Engineer: The target is an 8-oxo-dGTP diphosphatase from Coriobacteriia, possibly just one domain, and the binder is a nanobody.
Target sequence: MSDKNLHVAAAIIVRDGAVLAAQRSHGMKDGWELPGGKLEPGETSEDACRREIREELGLELGVLWPFTTVRHSYPEFGIEMDVFCAPVASDAEPQMLDHEALRWLGRDELLSVDWLPADLEVVRSLGLAWSDVFDSMHM
Starting nanobody: QVQLQESGGGLVEAGGSLRLSCLGSGLFSSLGILGWFRQAPGKEREFVASIFSRSGSTNYADSVKGRFTISRDNAKNTVYLQMSSLKPEDTAVYYCAGYATRYRFVWGQGTQVTVSS

Structure prediction before any mutation:
């Protein structure tokens, strides 16, 4: 196995039927991502997710539900991304501490931003699972 | 309203097996994500396993992968956790949980699992 794999954790932050997308300010700057980042040595994916969201958005996440793990090969390295669903309160206000832009995307808007390739795989999976995450309590 | 009730906990020797059940009532089919969490004495509640209702996708904590299996029986409104190769560190209160639309969490009352060395 190549030692050029990055292990990252990311959050599908869910508020009132919308998902938070963030535009990168570093690296692949024009791309959009689910907020998150690399695991530190000895860190679990859940702990990394909480730490990165605190650092990047100033949010304290509650219960995290593992959603999927995506493995993607970029030209120079591989990525393993552990993704969590992270519901937040209606009054949660993410701070833009590390990103160029933040957007809340509803179902019809999921593909309205230029997702990075690995994140796009997650977003497509979320679109298929939308009613599991958002529409389960239709009365 | 949805209510969740766990059963199947108990005392088991290390290396043994146990099957937990979680019976749902009310709008059980409305829970998009179902799962199991556990809490050992003096520790925070931690994720164990989950299953997505429509896709059937499952997820497991690293500490239980290969030993625990989550499954769902839609006709019986029941989620199961089959536990095998149990270790003393699996000792905990196990909670069935569900996530509904609008980020509501539903928790069961918990069932004690004790693994003796």
């Amino acid at each position: 196995m190549s030692d050029k794999n990055l292990h990252v954790a990311a959050a599908i932050i869910v508020r009132d039927g919308a998902v938070l997308a963030a535009q990168r300010s570093h690296g692949m700057k024009d791309g959009w991502e689910l907020p998150g980042g690399k695991l530190e040595p000895g860190e679990t994916s859940e702990d990394a997710c909480r730490r990165e969201i605190r650092e990047e958005l100033g949010l304290e996440l509650g219960v995290l539900w593992p959603f999927t793990t995506v493995r993607h090969s970029y030209p120079e390295f591989g990525i393993e991304m552990d993704v969590f669903c992270a519901p937040v309160a209606s009054d949660a206000e993410p701070q833009m501490l590390d990103h160029e832009a933040l957007r809340w995307l509803g179902r019809d808007e999921l593909l309205s931003v230029d997702w990075l390739p690995a994140d796009l795989e997650v977003v497509r999976s979320l679109g298929l699972a939308w009613s599991d995450v958002f529409d389960s309590m239709h009365m | 309203q949805v209510q969740l009730q766990e059963s199947g906990g108990g005392l088991v020797e290390a290396g043994g097996s146990l099957r937990l059940s979680c019976l749902g009532s009310g709008l059980f089919s409305s829970l998009g994500i179902l799962g199991w969490f556990r809490q050992a004495p003096g520790k925070e509640r931690e994720f164990v396993a989950s299953i997505f209702s429509r896709s059937g996708s499952t997820n497991y904590a690293d500490s239980v992968k290969g030993r625990f299996t989550i499954s769902r029986d839609n006709a019986k409104n029941t989620v199961y956790l089959q536990m095998s190769s149990l270790k003393p560190e699996d000792t905990a209160v196990y909670y069935c949980a569900g996530y509904a639309t609008r980020y509501r969490f539903v928790w069961g009352q918990g069932t004690q699992v004790t693994v003796s060395s």
Where is the site?

Analyst: It spans the target's strand residues Trp65, Pro66, Phe67 and Pro87, neighbouring loops, and a helix from Ser131 to Phe134 with the loop after it. Numbering runs sequentially along each chain, not by an antibody scheme. All structures and binding changes here are computed, and none is confirmed by measurement.

Engineer: Give a verdict on the binder edit Phe52Trp: tighter, looser, or the same?

Analyst: About the same, as predicted. In CDR2, Phe52 rests against the target's Phe67 and Asp132. The larger tryptophan keeps Phe67 and trades Asp132 for Val133, apparently an even exchange. Phe52 stays.

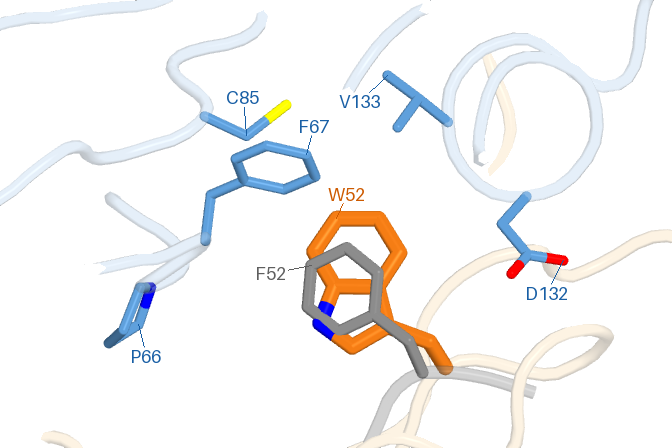
Phe52Trp, with the old side chain gray, the new one orange, and target residues including Phe67, Asp132 and Val133 blue. The close-ups each come from a single predicted structure, whose polar contacts are dashed; some don't hold up in repeat predictions, and the text doesn't count them.

Engineer: Suppose someone swaps in Tyr99Val. Is that an upgrade?

Analyst: No, a predicted downgrade. Tyr99 in CDR3 lies against the target's Trp65, Pro87 and Val133. Valine is probably too short to span that hydrophobic patch, though this design cannot be placed reliably on the target. Tyr99 stays.

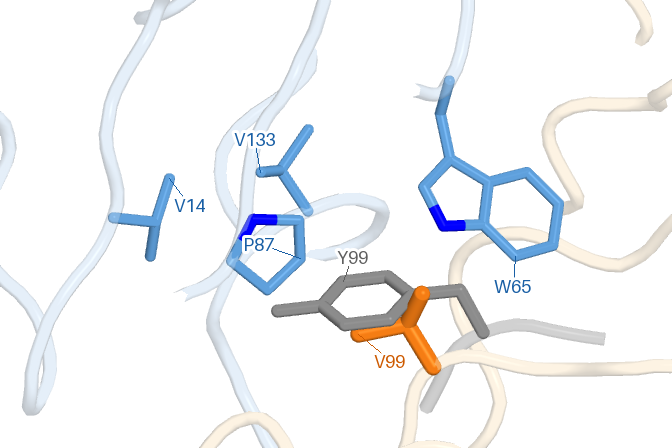
Tyr99Val with the target's Trp65, Pro87 and Val133.

Engineer: Characterise the effect of Arg54Asn.

Analyst: Neutral: modelled binding is essentially unaltered. Arg54 in CDR2 hydrogen-bonds to the target's Ser131 and leans on Asp132, bonding to it through backbone. Asparagine keeps all that and adds a bond to Asp132, so the positive charge seems dispensable. The edit is not kept.

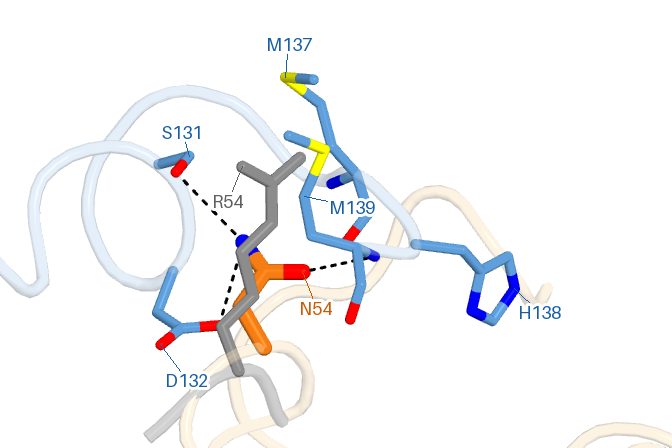
Arg54Asn near the target's Ser131 and Asp132.

Engineer: Is binding diminished in the Arg54Gln design?

Analyst: No, it is predicted to be enhanced. Glutamine retains the backbone bond and the contact with the target's Asp132 but loses the bond to Ser131. The contacts don't explain the gain, especially as asparagine is also uncharged and brings none. This becomes the best design so far.

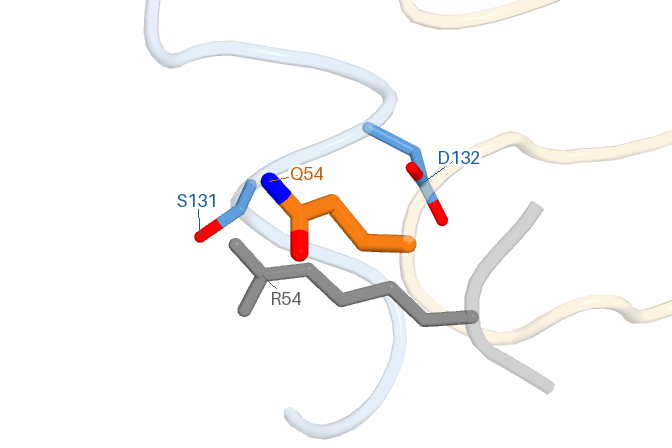
Arg54Gln beside the target's Ser131 and Asp132.

Engineer: Determine whether binding rises after Gly35Asp.

Analyst: No, computed binding falls steeply. Gly35 in CDR1 only grazes the target's Trp65, and with aspartate no dependable binding arrangement emerges. A likely reason is that a charged side chain is forced into a tight, nonpolar space. Gly35 stays.

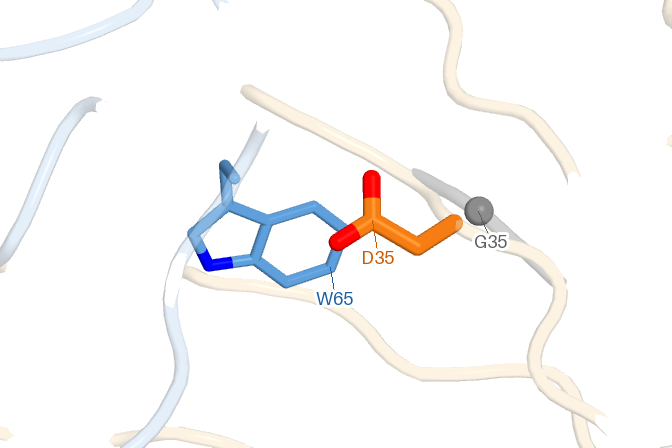
Gly35Asp laid onto the earlier design's pose, beside the target's Trp65.

Engineer: What's the verdict on Tyr103Asn?

Analyst: Unfavourable: weaker predicted binding. Tyr103 in CDR3 covers the target's Pro87, Val88 and Ala89. Asparagine instead touches Val14 and hydrogen-bonds to the backbone of Val88, while the binder's Ala97 gains contact with the target's Trp65. These apparently cannot replace a broad ring, so Tyr103 stays.

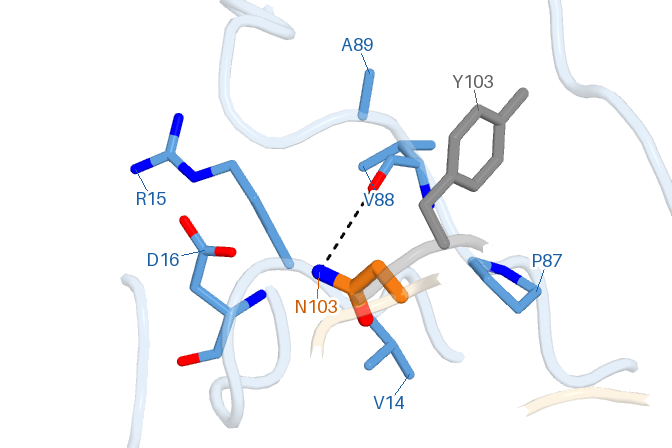
Tyr103Asn with the target's Val14, Pro87, Val88 and Ala89.

Engineer: And Tyr99Trp: tighter, looser, or the same?

Analyst: Looser, by prediction. Tryptophan keeps the target's Trp65 and Pro87, loses Val133, and reaches Val14 and Cys85. The binder's Ala97 again meets Trp65. Since valine also falls short, fit probably matters more here than sheer hydrophobic bulk. Tyr99 stays.

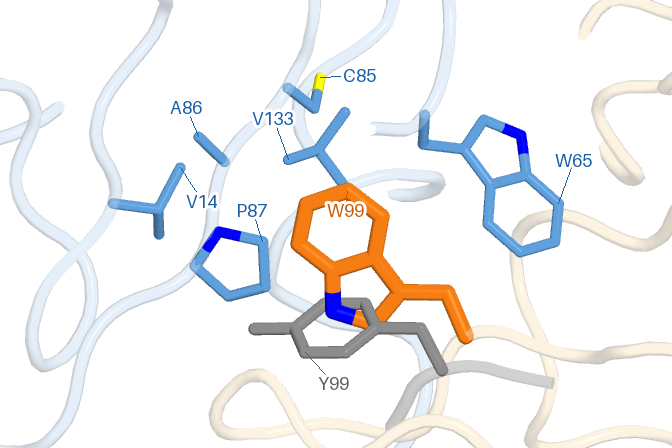
Tyr99Trp among the target's Val14, Trp65, Cys85, Pro87 and Val133.

Engineer: Would swapping in Ser50Met be an upgrade?

Analyst: No, a large predicted downgrade. Ser50 in CDR2 sits against the target's Trp65. Methionine might suit an aromatic neighbour, but this design finds no trustworthy position on the target, perhaps because the longer side chain has no room. Ser50 stays.

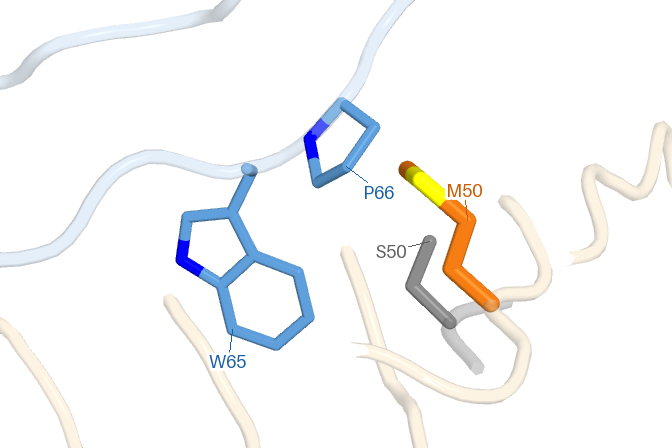
Ser50Met by the target's Trp65 and Pro66.

Engineer: How would you characterise Tyr99Glu?

Analyst: Very unfavourable: modelled binding suffers badly. Tyrosine's ring against the target's Trp65, Pro87 and Val133 is replaced by a carboxylate, and the complex becomes uncertain. Burying charge on a nonpolar patch is costly, which may explain why this fares worse than valine or tryptophan. It is dropped.

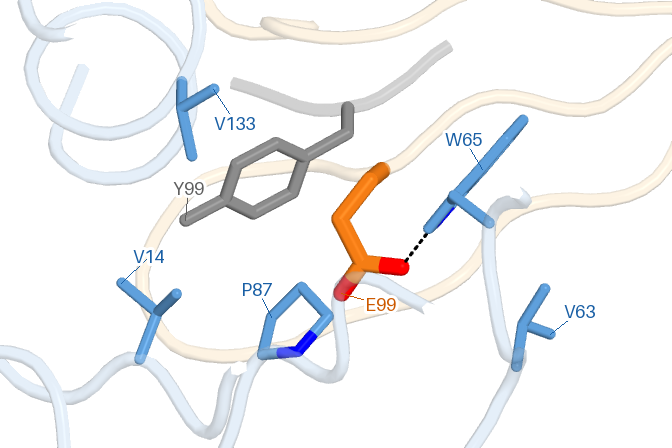
Tyr99Glu with the target's Trp65, Pro87 and Val133.

Engineer: Is binding diminished with Thr101Ala?

Analyst: No, the prediction is that it is enhanced. Thr101 in CDR3 touches the target's Phe134, Asp135 and Ser136, and alanine keeps only Phe134 and Asp135. A smaller side chain may settle more easily there, though the contacts alone don't show why. This is now the best design so far, carrying Gln54 and Ala101.

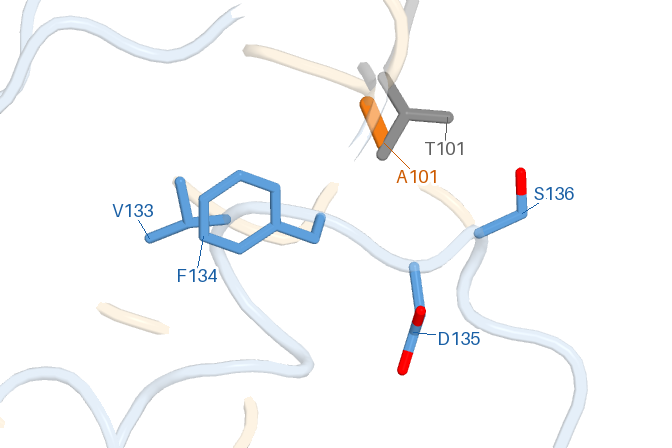
Thr101Ala against the target's Phe134, Asp135 and Ser136.

Engineer: Does binding rise after Arg102Ile?

Analyst: No, it is predicted to fall sharply. Arg102 in CDR3 just brushes the target's Ser136, and isoleucine makes no lasting contact. The binder's Phe105 gains the target's Trp65, but the binder's Tyr103 loses Pro87, Val88 and Ala89. Arginine may therefore support the loop shape that positions its neighbour. It stays.

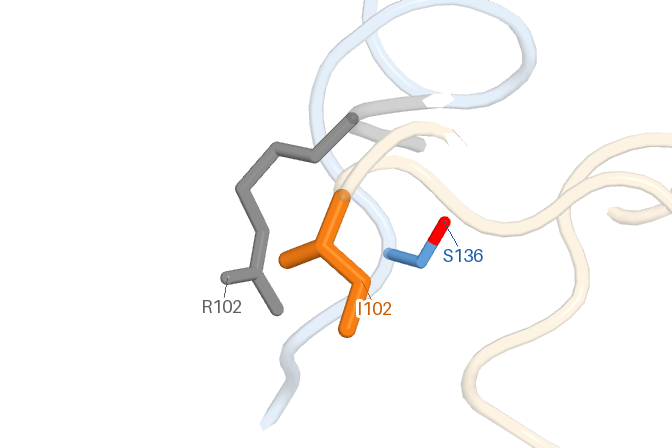
Arg102Ile near the target's Ser136.

Engineer: What's the binding verdict on Gly32Asn?

Analyst: Favourable: stronger computed binding. Gly32 in CDR1 hardly reaches the target's Asp132. Asparagine hydrogen-bonds to the backbone of Ser131, Asp132 and Asp135 and nestles against Asp132 and Met137. Its amide plausibly satisfies backbone groups exposed where the helix ends. With Asn32 added, this is the best design so far.

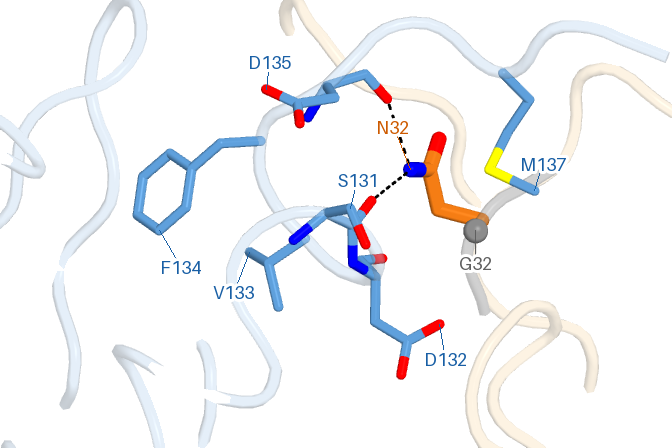
Gly32Asn with the target's Ser131, Asp132, Asp135 and Met137.

Engineer: Give a verdict on Leu31Tyr: tighter, looser, or the same?

Analyst: Much the same in the prediction. Either side chain at this CDR1 position only skims the target's Met137, suggesting a peripheral role. The binder's Gln54 stops leaning on the target's Asp132, and its Ala101 on Asp135, at no evident cost. Leu31 stays.

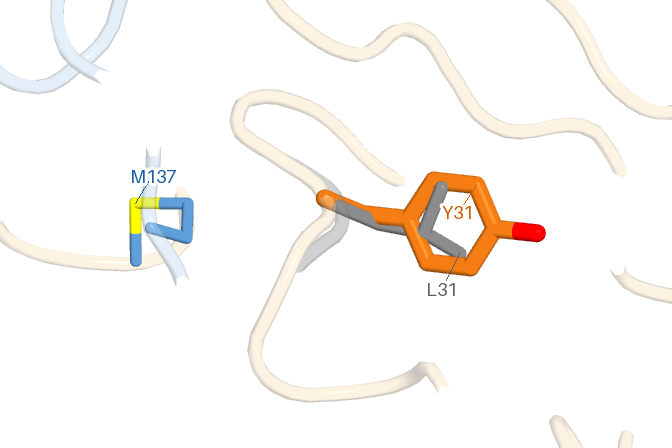
Leu31Tyr beside the target's Met137.

Engineer: Suppose someone swaps in Ser55Tyr. An upgrade?

Analyst: No, a modelled downgrade. Ser55 in CDR2 hydrogen-bonds to the target's Asp132 through both backbone and side chain. Tyrosine keeps the backbone bond and reaches Phe67, Leu128 and Ala129, but loses the side-chain bond. A well-placed hydroxyl beside that carboxylate seems worth more than the added surface. Ser55 stays.

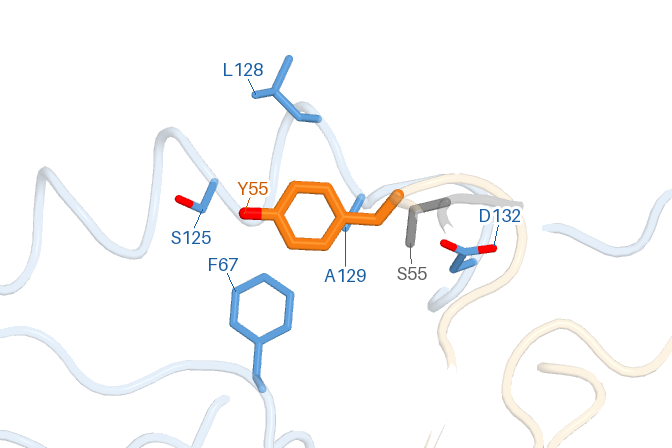
Ser55Tyr with the target's Phe67, Leu128, Ala129 and Asp132.

Engineer: Characterise the effect of Tyr103Leu.

Analyst: Strongly unfavourable: predicted binding suffers greatly. Leucine still touches the target's Pro87, Val88 and Ala89, and the binder's Ser53 gains the target's Met137. However, the binder's Phe37 loses Val63, and its Ala101 loses Phe134 and Asp135. With asparagine also weaker, the tyrosine ring may help seat the whole binder. It stays.

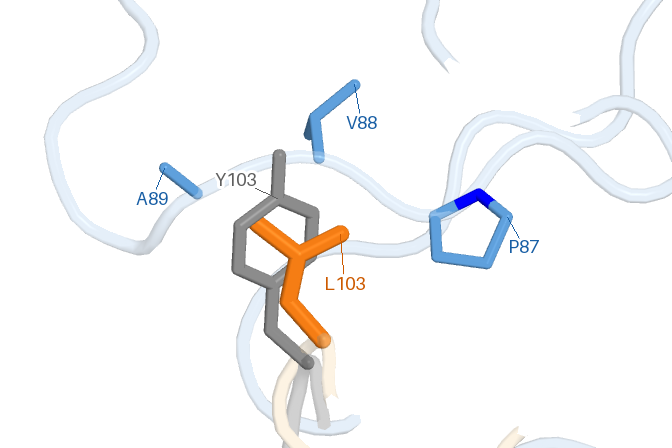
Tyr103Leu against the target's Pro87, Val88 and Ala89.

Engineer: Is binding diminished in the Ile33Phe design?

Analyst: Yes, greatly diminished in the prediction. Both side chains at this CDR1 position meet the target's Trp65, but with phenylalanine the binder's Ala101 comes away from Phe134 and Asp135. The bulkier ring may push CDR3 out of place. Ile33 stays.

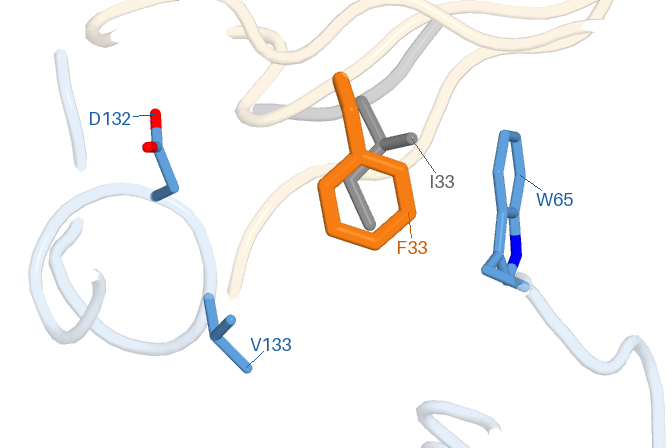
Ile33Phe with the target's Trp65, Asp132 and Val133.

Engineer: Which design is best overall?

Analyst: The one combining Gly32Asn, Arg54Gln and Thr101Ala. It is predicted to bind far better than the starting design, with a confidently modelled interface.
Final sequence: QVQLQESGGGLVEAGGSLRLSCLGSGLFSSLNILGWFRQAPGKEREFVASIFSQSGSTNYADSVKGRFTISRDNAKNTVYLQMSSLKPEDTAVYYCAGYAARYRFVWGQGTQVTVSS

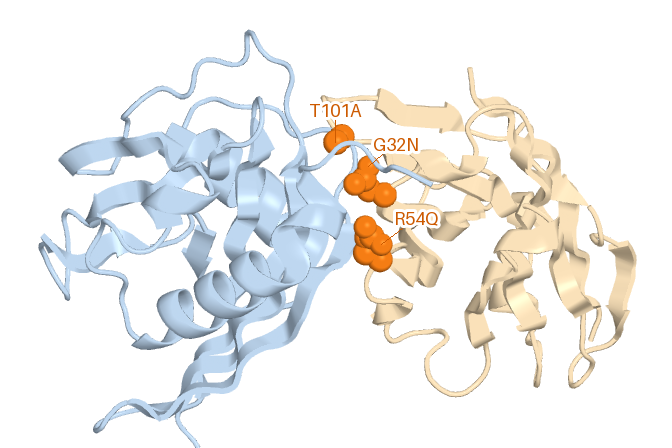
The final complex, with the target pale blue, the binder pale orange, and side chains that differ from the start as orange spheres.

Engineer: What does this target want from a binder?

Analyst: The predictions favour closely fitted cover for its hydrophobic strands. The binder's Ile33, Phe37, Ser50 and Tyr99 surround the target's Trp65, while the binder's Phe47 and Asn59 meet Pro66, and its Phe105 spans Val63 and Pro87. Tyrosine beats every alternative tried at binder positions 99 and 103, and Arg102 appears to keep Tyr103 in place. Either phenylalanine or tryptophan serves at 52, against the target's Phe67.

Around the target's Asp132 and the end of its helix, the predictions favour uncharged polar side chains on the binder: asparagine at 32, glutamine at 54 and serine at 55, with a small alanine at 101.

They disfavour extra bulk at binder positions 33, 50 and 55, and negative charge at 35 or 99, beside the target's Trp65. Touching more of the target is not enough, and an edit that keeps its own contacts can still dislodge others.